A binder at this site on beta/gamma crystallin faced a mixed chemical problem: loops and strands presented aliphatic and aromatic side chains among acidic and other polar groups. Covering the nonpolar surface can pay, but a polar group stripped of water needs a new partner.

Target sequence: MLRQIGLTWAAALLATMPLAAQDIMDGAAFDAHVTGRTITFRTDTTDVYGVERYMPGRRVMWSSVEGICQYGVWFESKGDICFRYDHDPEHKCWTIYDEPGGIRGVYTTSPPYTVIYEVPDADTPLICNDLSS

Starting nanobody (VHH): EVQLVESGGGLVQPGGSLRLSCAASGGTSSLYLVGWFRQAPGKEREFVAAIYTSDGRTAYADSVKGRFTISADNSKNTAYLQMNSLKPEDTAVYYCAKPDPPFGTDWGQGTLVTVSS

Structure prediction before any mutation:
Amino acid sequence: MLRQIGLTWAAALLATMPLAAQDIMDGAAFDAHVTGRTITFRTDTTDVYGVERYMPGRRVMWSSVEGICQYGVWFESKGDICFRYDHDPEHKCWTIYDEPGGIRGVYTTSPPYTVIYEVPDADTPLICNDLSS
Amino acid sequence: EVQLVESGGGLVQPGGSLRLSCAASGGTSSLYLVGWFRQAPGKEREFVAAIYTSDGRTAYADSVKGRFTISADNSKNTAYLQMNSLKPEDTAVYYCAKPDPPFGTDWGQGTLVTVSS
Repeated sequence: MLRQIGLTWAAALLATMPLAAQDIMDGAAFDAHVTGRTITFRTDTTDVYGVERYMPGRRVMWSSVEGICQYGVWFESKGDICFRYDHDPEHKCWTIYDEPGGIRGVYTTSPPYTVIYEVPDADTPLICNDLSS
Repeated sequence: EVQLVESGGGLVQPGGSLRLSCAASGGTSSLYLVGWFRQAPGKEREFVAAIYTSDGRTAYADSVKGRFTISADNSKNTAYLQMNSLKPEDTAVYYCAKPDPPFGTDWGQGTLVTVSS
């Protein structure tokens, strides 16, 4: 009985990487991650793309340049995390990925689809000058 | 993508006045939030003033409060910086800027202000 010559299934374990959709944060996961934090974001070419403070009630303060802040709120829409800033009628939507070391955001409102990354343990200050009328 | 063009810089004596303009063109229907910054030689760029163009709220650096006034004309997509009681310490290249996701911040090329006797 010939039992010793099995087909060597050398299954090369080409581990398929998980689909990116498995790492997408919904509103509840995003809220748990960001609320109470001030987070620095970078791109591949810019060490400080912007700084955002996340406050209770899904409120935010964003600055892409020191001294100027945009105030607004975030909300979940169609699997994205969207931002509405008080002075800007355009919603800014991002697909948010949960990754080791922090979140990654991909802009989805319109091209180009800018990619931003959380910078772990950053201490970049959020500097907003008081606005008055 | 927005393009910003500053103008109105020049040479002025201490105590003089200048008015800077920042005209926006291309890819956007209006300015929403615009700031002025300045950079003196060998120094970091510093905030000067900002305006929300929809409701007219403003902010100023302490060093310019009472001397500089930021304003906007939405029909022209233009922001202005009126600079009065100019001092030698105000000598710098003045830049206007606006937030423009996903592009980050849009900057003008700058206009030189020299305050010297």

All structures and effects on binding were computed, not measured, and may be mistaken. Numbering is sequential along each chain rather than by an antibody scheme, and residues are the binder's unless assigned to the target.

Initially, Leu33, Phe37, Phe47, Ala50 and Pro99 surrounded target Ile68. CDR2 lay against target His87 and Leu131, while CDR3 reached target Tyr49, Ser64 and Val65. Each candidate was built on and compared with the reference, the best design so far.

## Candidate 1: position 102

Arginine in place of Pro102, in CDR3, was predicted to boost binding. It kept proline's backbone hydrogen bond to target Tyr49 and packing against target Tyr107, adding a salt bridge to target Glu90 and hydrogen bonds to target Ser110 and Thr114. A long, cationic side chain plausibly reached partners that proline could not. This became the reference.

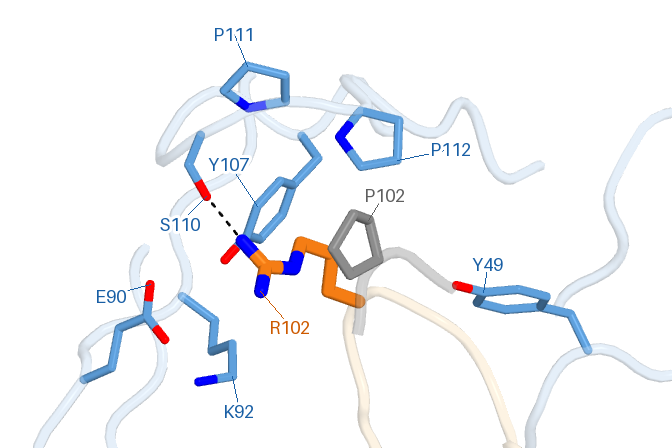
Arginine (orange) in place of Pro102 (gray), with target residues including Tyr49, Glu90 and Tyr107 in blue. Here and below, any dashes link polar atoms that lie close in one sampled model; the discussion ignores those that don't recur across predictions.

## Candidate 2: positions 54, 57 and 102

Tryptophan in place of Ser54 and histidine in place of Arg57, both in CDR2, with glutamate in place of Arg102, came out behind in the prediction. Trp54 hydrogen-bonded to target His87, but His57 lost arginine's bond there. Glu102 gave up the salt bridge and approached target Glu52, so repulsion may have contributed.

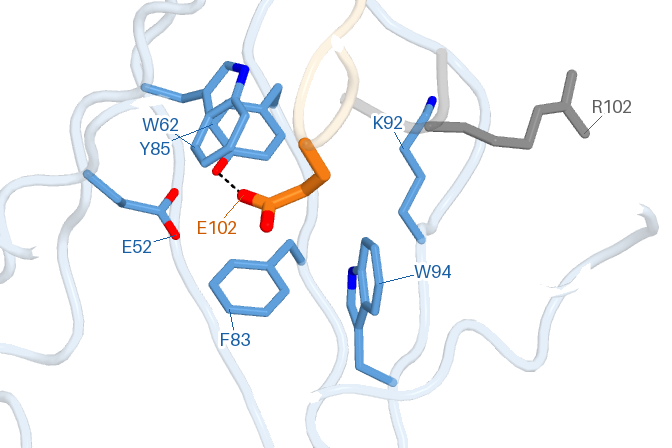
Glutamate in place of Arg102, the old binder overlaid on the new pose, near target Glu52, Tyr85 and Lys92.

## Candidate 3: positions 55 and 102

With serine in place of Asp55 in CDR2 and phenylalanine in place of Arg102, the nanobody was less likely to bind, by the model. Phe102 rested against target Tyr85, Lys92, Trp94 and Tyr107 but could form no salt bridge. Positions 55 and 57 both lost hydrogen bonds to target His87. The new packing apparently did not repay the polar losses.

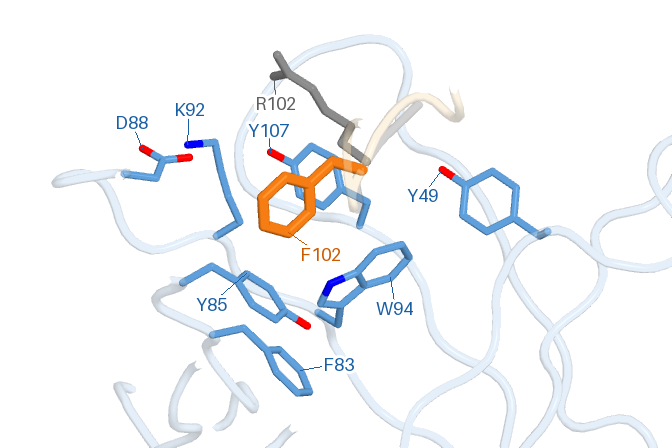
Phenylalanine in place of Arg102, with target Tyr85, Lys92, Trp94 and Tyr107.

## Candidate 4: position 33

Glycine in place of Leu33, in CDR1, was predicted to diminish binding sharply. Leucine had touched target Ile68 and Gln70, and without it the complex could not be modelled reliably. Glycine probably left a hole in the hydrophobic cluster and may also have loosened the loop.

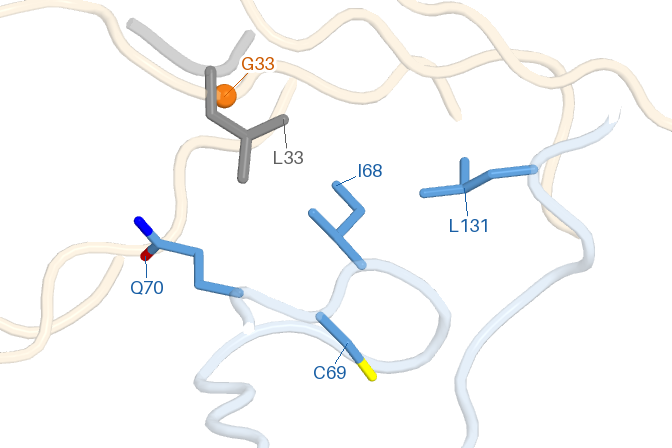
Glycine in place of Leu33, beside target Ile68 and Gln70.

## Candidate 5: positions 58, 102 and 105

Alanine in place of Thr58 in CDR2, with phenylalanine in place of Arg102 and asparagine in place of Thr105 in CDR3, was far inferior by the score. Position 58 stayed peripheral, and Phe102 again traded polar bonds for packing. Asn105 bonded to target Ser64 but lacked threonine's bond to that residue's backbone, while Phe103 lost its backbone bond to target Tyr49. No single mutation could be blamed.

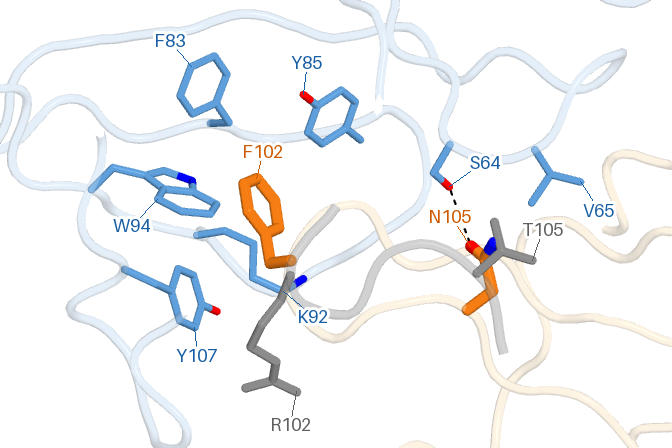
Phenylalanine in place of Arg102 and asparagine in place of Thr105, with target Ser64, Val65, Tyr85 and Trp94.

## Candidate 6: positions 57 and 58

Serine in place of Arg57 and alanine in place of Thr58 came out ahead in the prediction. Arginine had bonded to target His87 and leaned on target Leu131, whereas serine only grazed the target, as did position 58 before and after. These contacts did not explain the gain. Both mutations entered the reference.

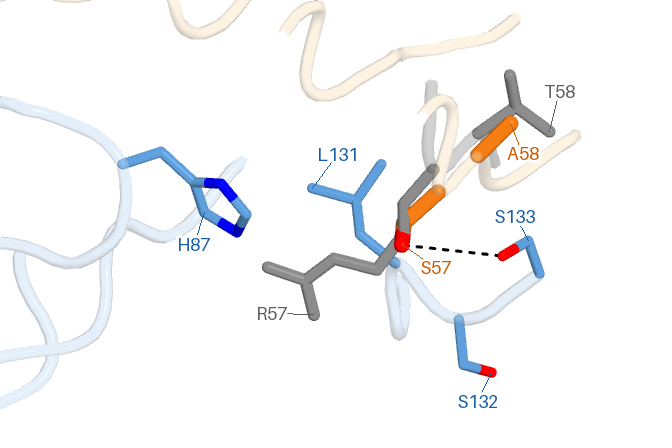
Serine in place of Arg57 and alanine in place of Thr58, near target His87, Leu131 and Ser132.

## Candidate 7: position 52

Tryptophan in place of Tyr52, in CDR2, was predicted to be strongly deleterious. Tyrosine had contacted target His87 and Leu131; tryptophan kept only the histidine. In CDR3, Gly104 and Thr105 also lost hydrogen bonds to target Ser64, suggesting that the larger ring shifted how the nanobody sat.

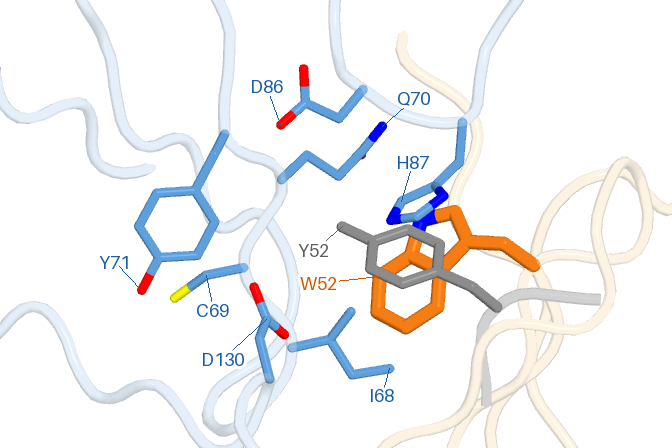
Tryptophan in place of Tyr52, with target Cys69, Asp86 and His87.

## Candidate 8: positions 32, 99 and 103

Phenylalanine in place of Tyr32 in CDR1, with isoleucine in place of Pro99 and tryptophan in place of Phe103 in CDR3, was inferior by the score. Phe32 exchanged target Pro89 for His87, Ile99 still met target Ile68, and Trp103 added target Pro111. Hydrogen bonds from Ser54 to target His87 and Gly104 to target Ser64 disappeared, but other polar contacts formed, leaving the cause unclear.

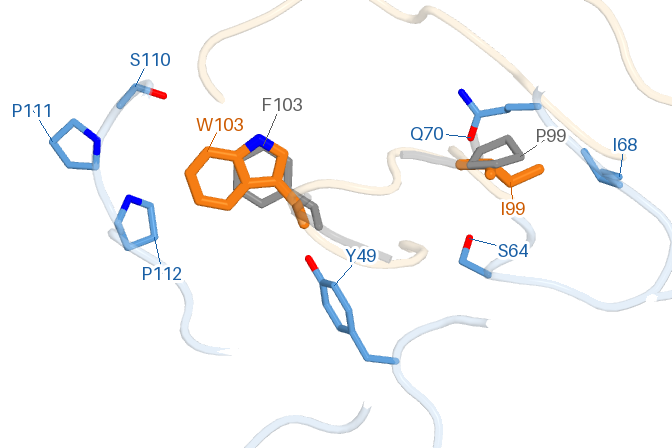
Tryptophan in place of Phe103 and isoleucine in place of Pro99, with target Tyr49, Ile68, Pro111 and Pro112.

## Candidate 9: positions 58 and 100

Glycine in place of Ala58 and proline in place of Asp100, in CDR3, made binding much less likely, by the model. Neither original residue had much direct contact. Pro100 settled against target Ser64, but neighbouring Pro101 lost target Trp62, Gln70 and Tyr85. Proline restricts the backbone, so it may have bent the loop unfavorably, although glycine's share was unknown.

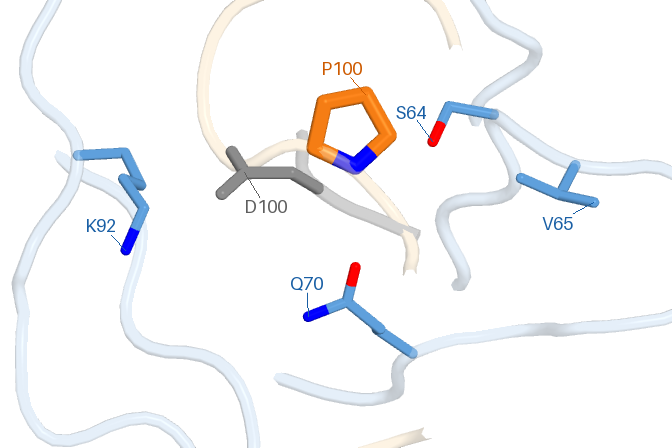
Proline in place of Asp100, near target Ser64, Val65, Gln70 and Lys92.

## Candidate 10: positions 35, 52 and 57

Leucine in place of Gly35 in CDR1, serine in place of Tyr52 and glycine in place of Ser57 fell far behind in the prediction. No dependable arrangement of the complex emerged. Leucine may have crowded target Ile68, which Gly35 had skirted, while serine probably could not replace tyrosine's ring against target His87 and Leu131.

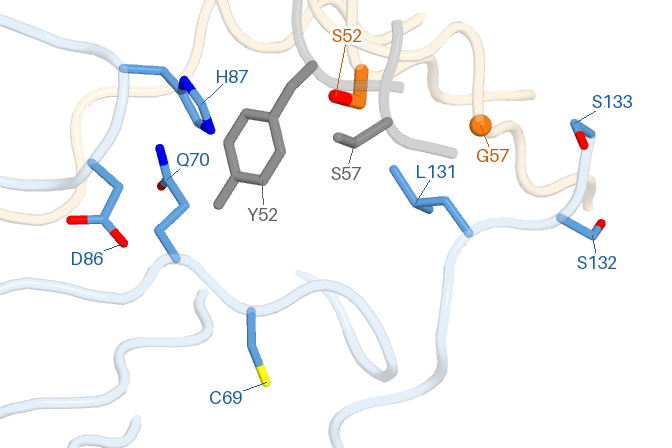
Serine in place of Tyr52 and glycine in place of Ser57, with target His87, Leu131 and Ser133.

## Candidate 11: positions 57, 58 and 104

Arginine in place of Ser57, threonine in place of Ala58 and leucine in place of Gly104 were predicted to diminish binding greatly. The first two undid candidate 6, forming bonds to target His87 and Ser132. In CDR3, Leu104 met target Thr46 and Tyr49, but both it and Thr105 lacked the earlier bonds to target Ser64. Bulk here may have displaced the backbone.

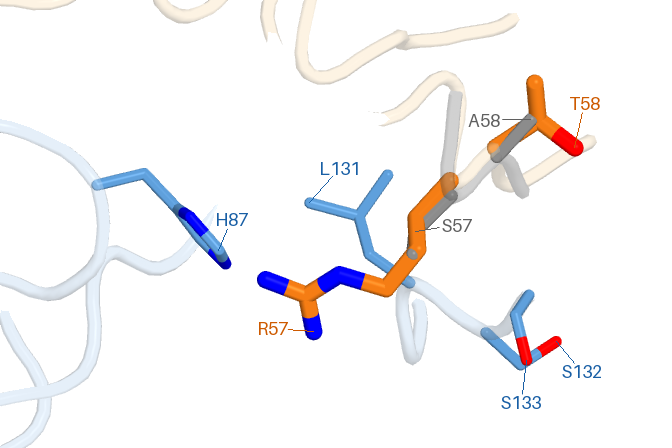
Arginine in place of Ser57 and threonine in place of Ala58, with target His87, Ser132 and Ser133.

## Candidate 12: positions 30, 32 and 103

Arginine in place of Ser30 in CDR1, phenylalanine in place of Tyr32 and tryptophan in place of Phe103 were together superior by the score. Position 30 made no lasting contact either way. Phe32 kept target Asp88 and swapped target Pro89 for Gln70, while Trp103 largely withdrew from the target. Elsewhere, Ser57 gained packing against target Leu131 and Ala58 a backbone bond with target Ser132. The benefit may thus have been indirect, with no mutation individually credited. All three joined the reference.

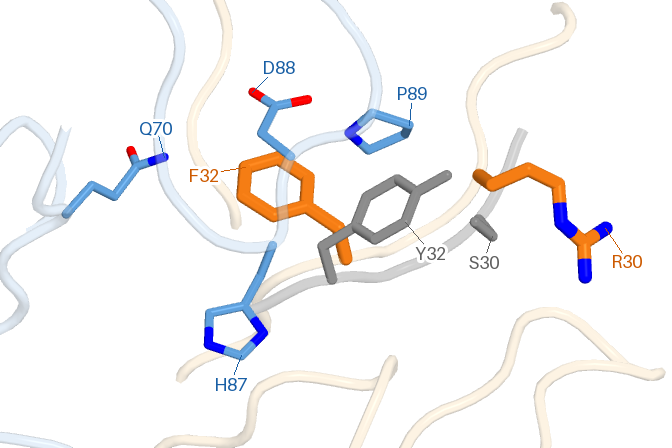
Phenylalanine in place of Tyr32 and arginine in place of Ser30, with target Gln70, Asp88 and Pro89.

## Candidate 13: positions 54 and 99

Glutamine in place of Ser54 and isoleucine in place of Pro99 were predicted to be highly deleterious. The longer Gln54 lost serine's hydrogen bond to target His87, though Asp55 gained one. Ile99 touched target Ile68 instead of Gln70, and Pro101 lost target Tyr107 and Thr114, suggesting a rearranged CDR3.

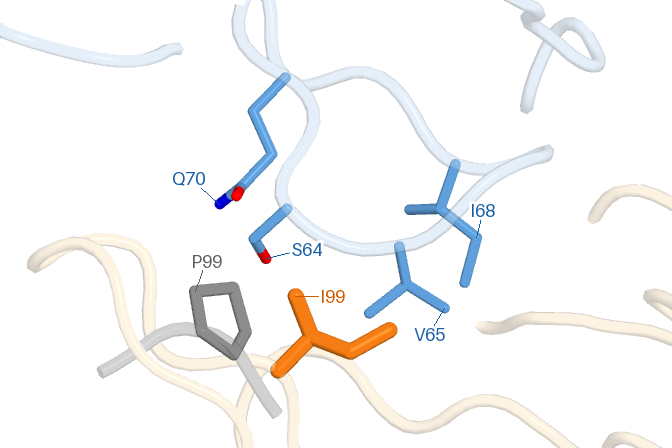
Isoleucine in place of Pro99, near target Val65, Ile68 and Gln70.

## Candidate 14: positions 32, 55 and 57

A nanobody with glycine in place of Phe32, serine in place of Asp55 and arginine in place of Ser57 was far less likely to bind, by the model. Gly32 lost the ring's contacts with target Gln70 and Asp88, Ser55 had no stable partner, and Arg57 only brushed target Leu131 and Ser132. Hydrogen bonds from Ser54 and Ala58 also vanished, so both CDR1 and CDR2 may have contributed.

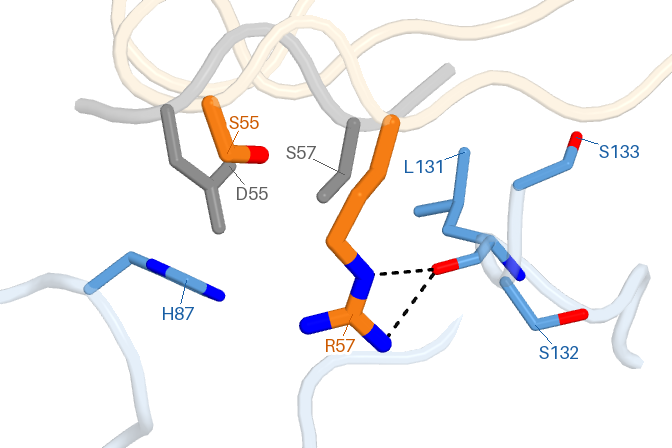
Arginine in place of Ser57 and serine in place of Asp55, with target His87, Leu131 and Ser132.

## Candidate 15: position 99

Isoleucine in place of Pro99, on its own, came out far behind in the prediction. Isoleucine reached target Val65 and Ile68, but neither it nor Phe32 held target Gln70, and Pro101 left target Tyr107. Proline's constraint on the loop probably mattered more than added hydrophobic contact, consistent with candidates 8 and 13.

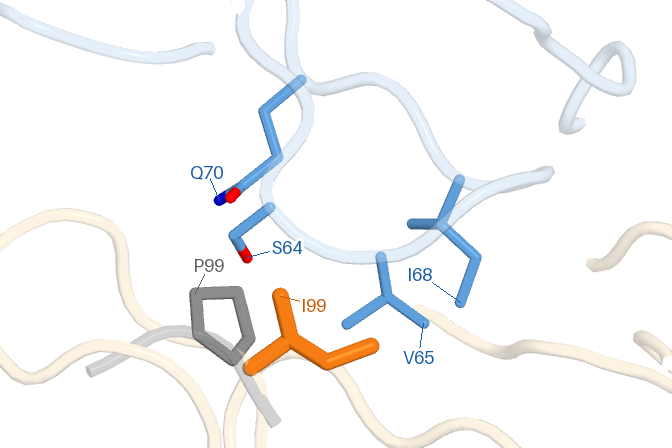
Isoleucine in place of Pro99, with target Ser64, Val65, Ile68 and Gln70.

## What the predictions favored

Candidate 12 was the best design, far ahead of the start in the prediction and with a confidently modelled interface. It carried Arg30, Phe32, Ser57, Ala58, Arg102 and Trp103.

Final sequence: EVQLVESGGGLVQPGGSLRLSCAASGGTSRLFLVGWFRQAPGKEREFVAAIYTSDGSAAYADSVKGRFTISADNSKNTAYLQMNSLKPEDTAVYYCAKPDPRWGTDWGQGTLVTVSS

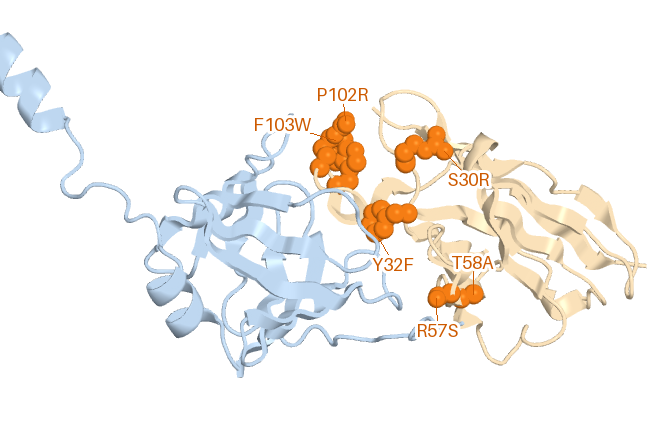
The final complex, with the target pale blue, the binder pale orange and side chains differing from the start as orange spheres.

The predictions favored a hydrophobic center, with Leu33, Phe37, Phe47 and Ala50 around target Ile68. Beside it they favored a ring at position 32, tyrosine at 52 against target His87 and Leu131, and a small hydrogen-bonding residue at 54. Serine and alanine were preferred as a pair at 57 and 58. In CDR3, the favored arrangement kept Pro99, set Pro101 against target Tyr107, and bonded Gly104 and Thr105 to target Ser64. Arginine was preferred at 102, although its salt bridge was absent from the final interface.

The clearest things to avoid were glycine at 33, tryptophan at 52 and isoleucine at 99, each predicted to be strongly deleterious alone. Evidence against proline at 100, glutamate or phenylalanine at 102, and bulk at 35 or 104 came only from combined mutations.